The starting design is a nanobody that sits against a mostly helical patch of a DUF721 domain-containing protein from Inhella, using all three CDRs and some framework. Structures and outcomes alike come from computation, not from experiment.

The target sequence is: MSGPRYLHRPLRPTVPAAVPVSQALQAHAGLVHLTQMAQAAQARLTTVKKGLPVSMHGSLVAGAVDEEGWTLLVTSAAAAAKLRQFQPQLQALLQARFGPGLLRIKRTV

The starting binder sequence is: QVQLQESGGGLVQPGGSLRLSCAASGSISDLYLVGWYRQPPGKQREWVATIFRDGELIYADSVKGRFAISRDNAKNTVYLQMNDLKPEDTAVYYCNANDDDGQSWGQGTQVTVSS

Predicted complex (target, then binder):
């Protein structure tokens, strides 16, 4: 009658197993990856700010870097509209420095 | 707000060259960037090349290796040297600049590449 088993998992609820070294290394690698992604997003934001007035810099937030490109988050409609006029120039700058990828401009609201 | 005026357009055969000029009414050292755009017949305006205040240059893939952007701060002028011109380079070319007051556009200069 019972039989699920071949997922064979012994139960050991009374004493938690020590974390294996490989699992600890995987958690560390995950933290390194998140840090690298955050640094990559910030580097792209810094690059974009190079072509923009200082007055606009406070409206800009670094968004995600992914396989298709990078997202620039914008806190105001006026800044977003202005940035869209420059999107091809800024995308080309990012591509020259960081390789292929689209620049996506999105409002945070 | 800076005023921009393009010049140097004309009719040229494929493989030929032209140099466009974008003259600014004020100091170009105050501009965060100066860019060139073009509008081919029946198409939307597209970006071509940009020079940033620190001198960094960027180009659209379609013109890399053929076009060169440069500037002369003493003359308050940005140039676009266009070499190895092709029929698909036919367009009205506009310069554009960004400063603390916003964005400025020139009125455009026609480039026609035809055999």
């Amino acid at each position: 009658m019972s039989g699920p088993r071949y997922l064979h998992r012994p139960l050991r609820p009374t004493v938690p197993a020590a974390v294996p070294v490989s699992q600890a290394l995987q958690a560390h690698a995950g933290l390194v990856h998140l840090t690298q992604m955050a640094q990559a997003a910030q580097a792209r934001l810094t690059t974009v700010k190079k072509g923009l007035p200082v007055s606009m810099h406070g409206s800009l937030v670094a968004g995600a870097v992914d396989e298709e490109g990078w997202t620039l988050l914008v806190t105001s409609a006026a800044a977003a509209a202005k940035l869209r006029q420059f999107q091809p120039q800024l995308q080309a700058l990012l591509q020259a420095r960081f390789g292929p990828g689209l620049l996506r401009i999105k409002r945070t609201v | 707000q800076v005023q921009l005026q393009e010049s140097g357009g004309g009719l040229v055969q494929p493989g030929g060259s032209l140099r466009l000029s974008c003259a600014a009414s004020g100091s170009i050292s105050d501009l965060y960037l100066v860019g060139w755009y073009r509008q081919p017949p029946g198409k939307q305006r597209e970006w071509v090349a940009t020079i940033f205040r620190d001198g960094e240059l960027i180009y659209a893939d379609s013109v890399k290796g053929r076009f060169a952007i440069s500037r002369d701060n003493a003359k308050n002028t940005v140039y676009l040297q266009m070499n190895d011109l092709k029929p698909e380079d036919t367009a009205v070319y506009y310069c554009n600049a960004n400063d603390d007051d916003g964005q400025s556009w020139g009125q455009g200069t026609q480039v026609t590449v035809s055999s």

Numbering is sequential along each chain, not by an antibody scheme. In CDR1, Tyr32 lies against the target's loop residue Pro53, and Leu33 against target Gly51 and Gln89. In CDR2, Asp54 forms a salt bridge with target Lys50, and Glu56 with target Lys50 and Arg97, while Phe52 and Ile58 meet target Leu93. The binder's Tyr37, Trp47 and Thr50 gather around target Gln89, and Asn98 and Gln103 of CDR3 rest on target Phe86. Each step modifies the best design so far, the incumbent.

We begin with G102H, and the predicted binding outcome against the starting design is a wash. Gly102, in CDR3, only grazes target Lys82, and the histidine finds no lasting partner, while binder Gln103 loses its packing against target Gln85. The added ring seems to have little within reach, and the glycine stays.

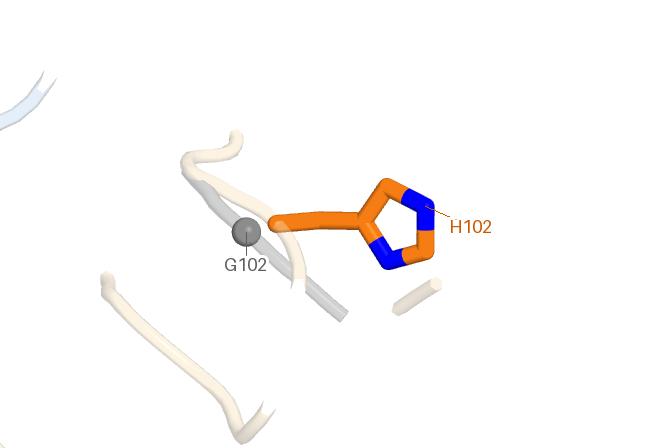
G102H, with the old binder laid onto the new pose, old residue gray and new orange; target residues, otherwise blue, are too distant to be drawn. Here and below, any dashes link polar atoms that lie close in one sampled model; a bond that most other predictions lack is treated as absent in the text.

D100W on this target is a probable wash. Asp100 merely brushes target Pro53, whereas the tryptophan settles against target Leu52, Pro53, Met56, Lys82, Leu83 and Phe86, with a backbone hydrogen bond to that lysine. But the pose shifts: binder Ile58 gains target Gln89, while binder Leu33 and Tyr37 lose their packing. The gains and losses may cancel, and the swap is dropped.

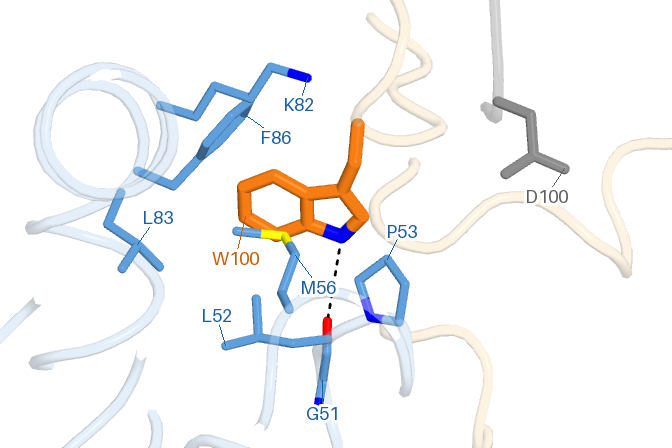
D100W, with the old binder laid onto the new pose, near target Leu52, Pro53, Met56, Lys82, Leu83 and Phe86.

N98S appears inconsequential for predicted binding. Asn98 hydrogen-bonds to the backbone of target Gly51 and touches target Pro53 and Phe86; the shorter serine keeps only the phenylalanine contact. The hydrogen bond may be worth little more than the bonds to water it replaces. The incumbent stands.

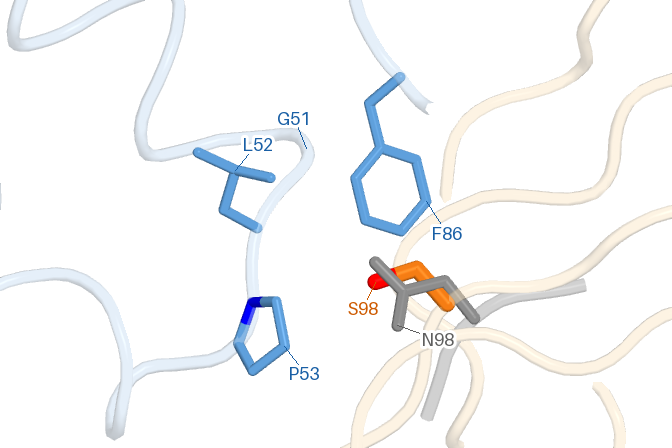
N98S beside target Gly51, Leu52, Pro53 and Phe86.

The F52A variant is set against the incumbent, and its computed binding is indistinguishable. The binder's Phe52 ring covers target Gly51 and Leu93, and alanine keeps no steady contact at all. The ring apparently contributes less than its placement suggests, though removing it gains nothing, so it stays.

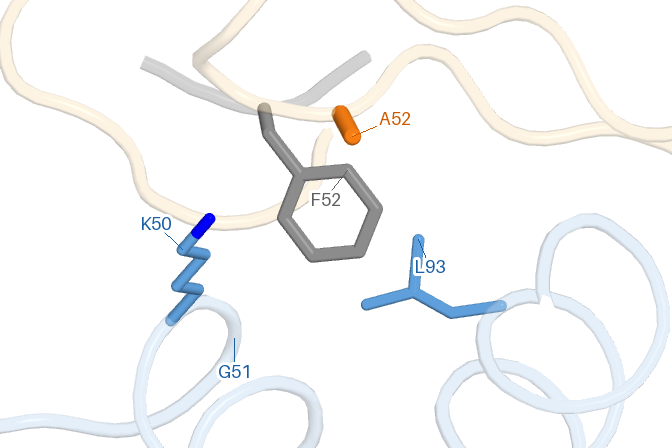
F52A with target Lys50, Gly51 and Leu93.

For Y32I+E56Y, the predicted outcome is a large loss. The swaps remove the binder's ring from target Pro53 and its carboxylate from target Lys50 and Arg97, and the variant cannot be placed reliably. I suspect the missing salt bridges, but this pair cannot apportion the blame. Neither swap is kept.

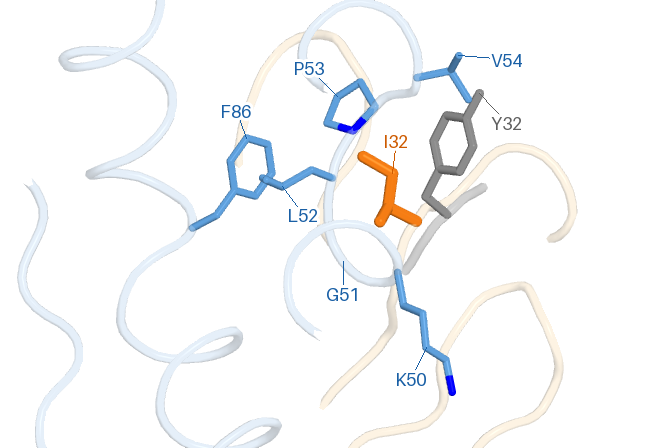
Y32I among target Lys50, Gly51, Leu52, Pro53, Val54 and Phe86.

Y32L+D54Y is a probable impairment, and a severe one. Again the ring against target Pro53 goes, this time along with the salt bridge from binder Asp54 to target Lys50, and no trustworthy pose emerges. Both discarded pairs change Tyr32 and remove an acid, so either could be responsible.

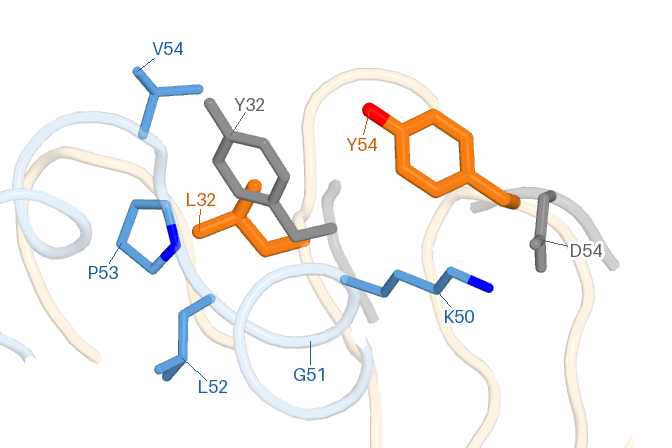
Y32L+D54Y alongside the target stretch from Lys50 to Val54.

E56W, on its own, appears strongly detrimental to predicted binding. Tryptophan offers plenty of surface but no charge to answer target Lys50 and Arg97, and the binder's placement becomes uncertain. Changing Glu56 is therefore enough to do the damage, through lost charge, added bulk or both. The glutamate stays.

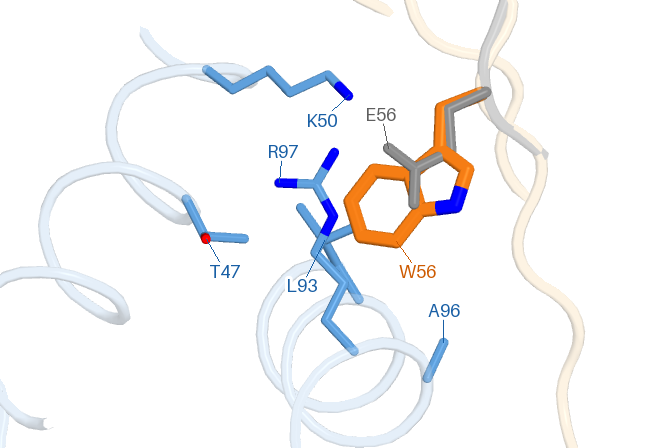
E56W laid onto the earlier pose, with target Thr47, Lys50, Leu93, Ala96 and Arg97.

Set against the incumbent, L57I is indistinguishable in modelled binding. Although it sits in CDR2 between two interface residues, neither leucine nor isoleucine holds a contact with the target. Moving the branch point presumably changes nothing the target can feel, and the swap is left behind.

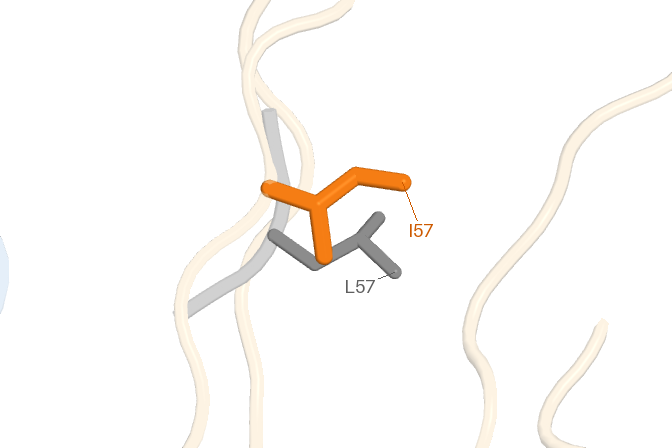
L57I, with no target residue near enough to be drawn.

With E56F, the computed outcome relative to the incumbent is a heavy loss. The salt bridges to target Lys50 and Arg97 are forfeited, and there is no dependable pose. Every aromatic tried here has now fared badly, which suggests that this basic patch wants a compact counter-charge. We still hold the starting design.

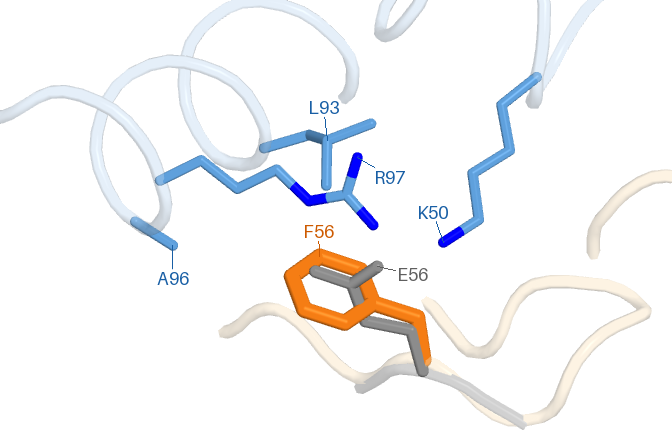
E56F laid onto the earlier pose, with target Lys50, Leu93, Ala96 and Arg97.

N98V comes out as a probable wash. Like serine, valine keeps target Phe86 while giving up target Pro53 and the hydrogen bond to target Gly51. The position seems to tolerate small side chains, polar or not, and Asn98 remains.

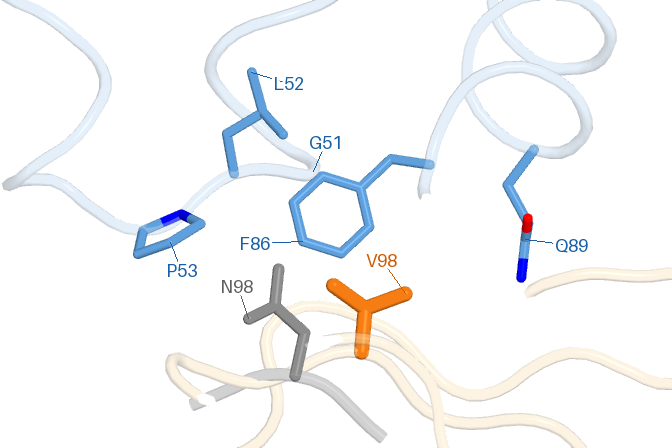
N98V with target Gly51, Leu52, Pro53, Phe86 and Gln89.

Y32K appears beneficial to predicted binding, and becomes the incumbent. In place of the ring on target Pro53, the lysine makes glancing contacts with target Lys49, Lys50, Leu52, Val54 and His57. Binder Leu33 and Tyr37 also let go of target Gln89, and binder Phe52 of target Gly51. These contacts do not explain the gain. The tyrosine is evidently dispensable, though, which points toward the acid replacements in the earlier pairs.

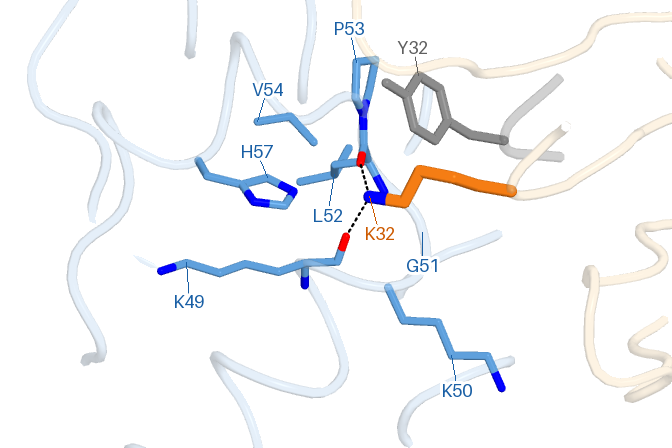
Y32K near target Lys49 through Val54, and His57.

K32H is compared with this new incumbent, and its modelled binding is about the same. Histidine retains only a light touch on target Val54, so the lysine's other fleeting contacts probably matter little. Lys32 is carried forward.

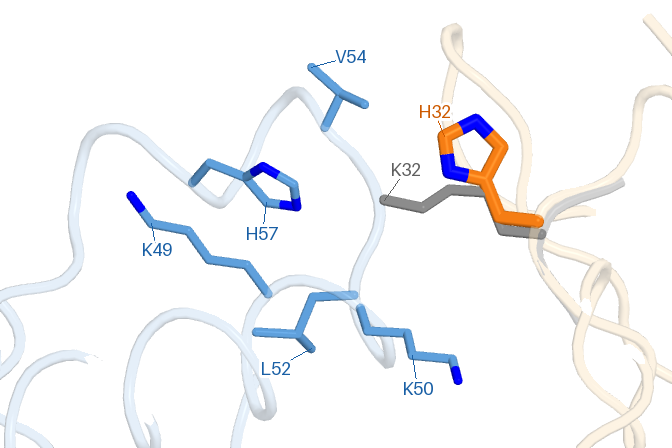
K32H with target Lys49, Lys50, Leu52, Val54 and His57.

The predicted outcome for F52W is a large loss. In the incumbent, Phe52 lies against target Lys50 and Leu93; with tryptophan, no convincing arrangement is found. Since alanine was tolerated, albeit in the starting design, I read this as a limit on size: the indole may simply not fit. Phe52 stays.

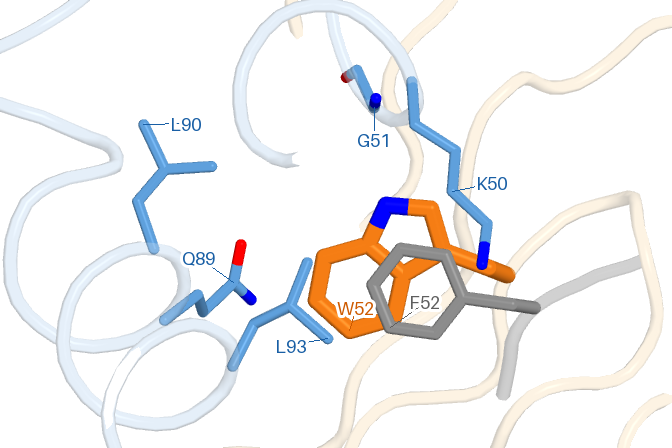
F52W among target Lys50, Gly51, Gln89, Leu90 and Leu93.

K32H+D99S on the target is a probable impairment. His32 now rests against target Leu52 and Pro53, while Ser99 keeps the aspartate's faint contact with target Pro53 but not with Val54. K32H alone was neutral, so the cost likely lies with D99S or the combination, although such light contacts hardly account for it. Both swaps are dropped.

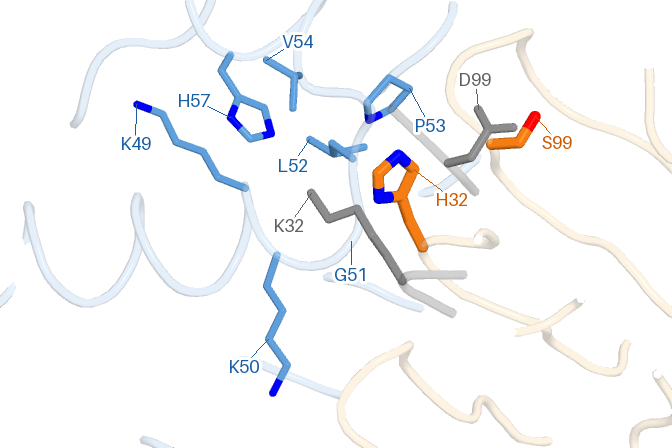
K32H+D99S beside target Lys49 through Val54, and His57.

L33P appears severely detrimental in the prediction. Leu33 lies over target Gly51, where the absence of a side chain allows a close approach, and the proline variant has no reliable placement. Proline removes a backbone NH and restricts the chain, so it may distort CDR1 as well as lose the contact. The leucine is retained.

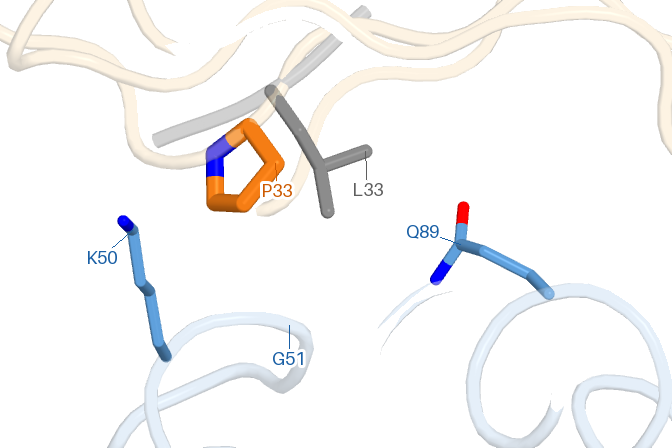
L33P with target Lys50, Gly51 and Gln89.

The D100I+Q103A variant is set against the incumbent, and its computed binding is far inferior. Beforehand, Asp100 contacts target Val54 and Gln103 lies on target Phe86; afterwards, the pose is too uncertain to read. Position 100 accepted tryptophan earlier, which makes the shortening of Gln103 my suspect, but neither swap is isolated. The incumbent holds.

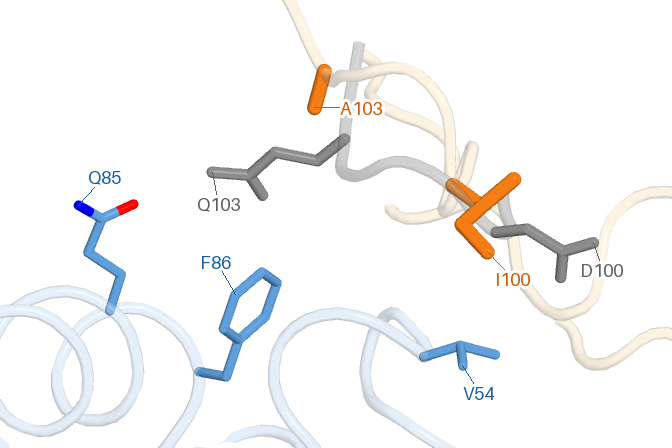
D100I+Q103A laid onto the earlier pose, with target Val54, Gln85 and Phe86.

For E56D+L57K, the predicted outcome against the incumbent is a large gain, and both swaps are kept. Asp56 preserves the salt bridges to target Lys50 and Arg97 on a shorter side chain, and Lys57 just skims that arginine. The pose shifts, bringing binder Lys32 onto target Gly51 and Leu52, and binder Leu33 back to target Gln89. Meanwhile binder Trp47 leaves target Pro88 and Gln89, and binder Thr50 loses its hydrogen bond to that glutamine. The shorter acid may draw the binder into a better seat, but the credit belongs to the pair.

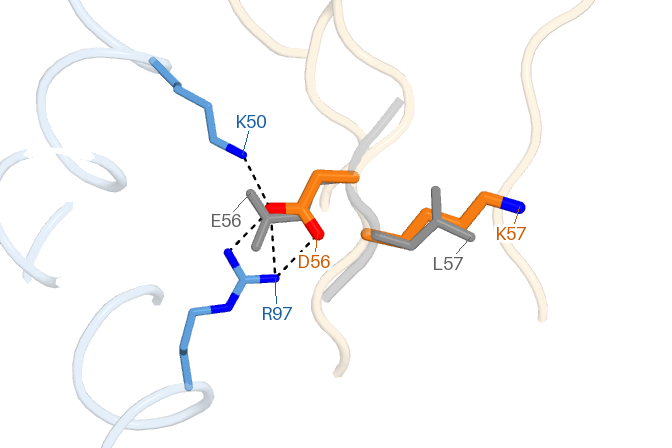
E56D+L57K, with the old binder laid onto the new pose, beside target Lys50 and Arg97.

The best design overall is thus Y32K+E56D+L57K, with a confidently modelled interface and far better predicted binding than the start.

Its sequence is: QVQLQESGGGLVQPGGSLRLSCAASGSISDLKLVGWYRQPPGKQREWVATIFRDGDKIYADSVKGRFAISRDNAKNTVYLQMNDLKPEDTAVYYCNANDDDGQSWGQGTQVTVSS

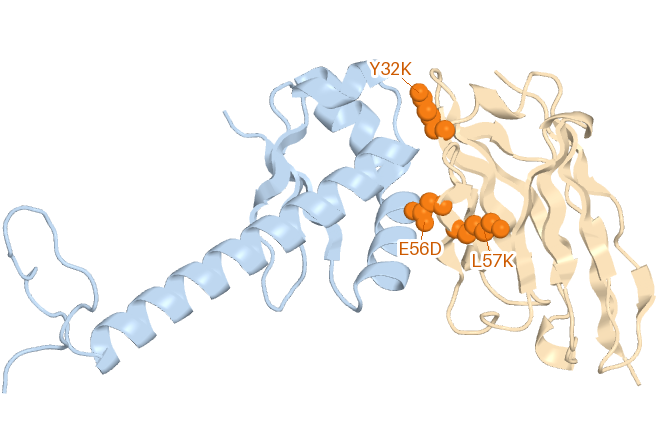
The whole final complex, target pale blue and binder pale orange, with side chains that differ from the start as orange spheres.

What the predictions favor most clearly is acid facing the target's Lys50 and Arg97. Binder position 56 bridges both, best as aspartate accompanied by Lys57, and Asp54 adds a bridge to the target lysine. Beside these charges, binder Trp47, Thr50 and Ile58 supply nonpolar surface for the target helix around Leu93 and Ala96, though they were never varied. In CDR1, Leu33 covers target Gly51, and position 32 does better with lysine than tyrosine, with histidine about as good. In CDR3, Asn98 and Gln103 rest on target Phe86 and join Asn96 in hydrogen-bonding to target Gln89, although position 98 also accepted serine or valine in the starting design.

The predictions argue against aromatics at binder position 56, tryptophan at 52 and proline at 33. Less certainly, since the evidence comes from paired swaps, they argue against replacing Asp54, Asp99 or Gln103. Extra hydrophobic contact, as with tryptophan at 100, need not help by itself; the favored binder matches the target's charges with side chains compact enough to let the rest of the interface settle.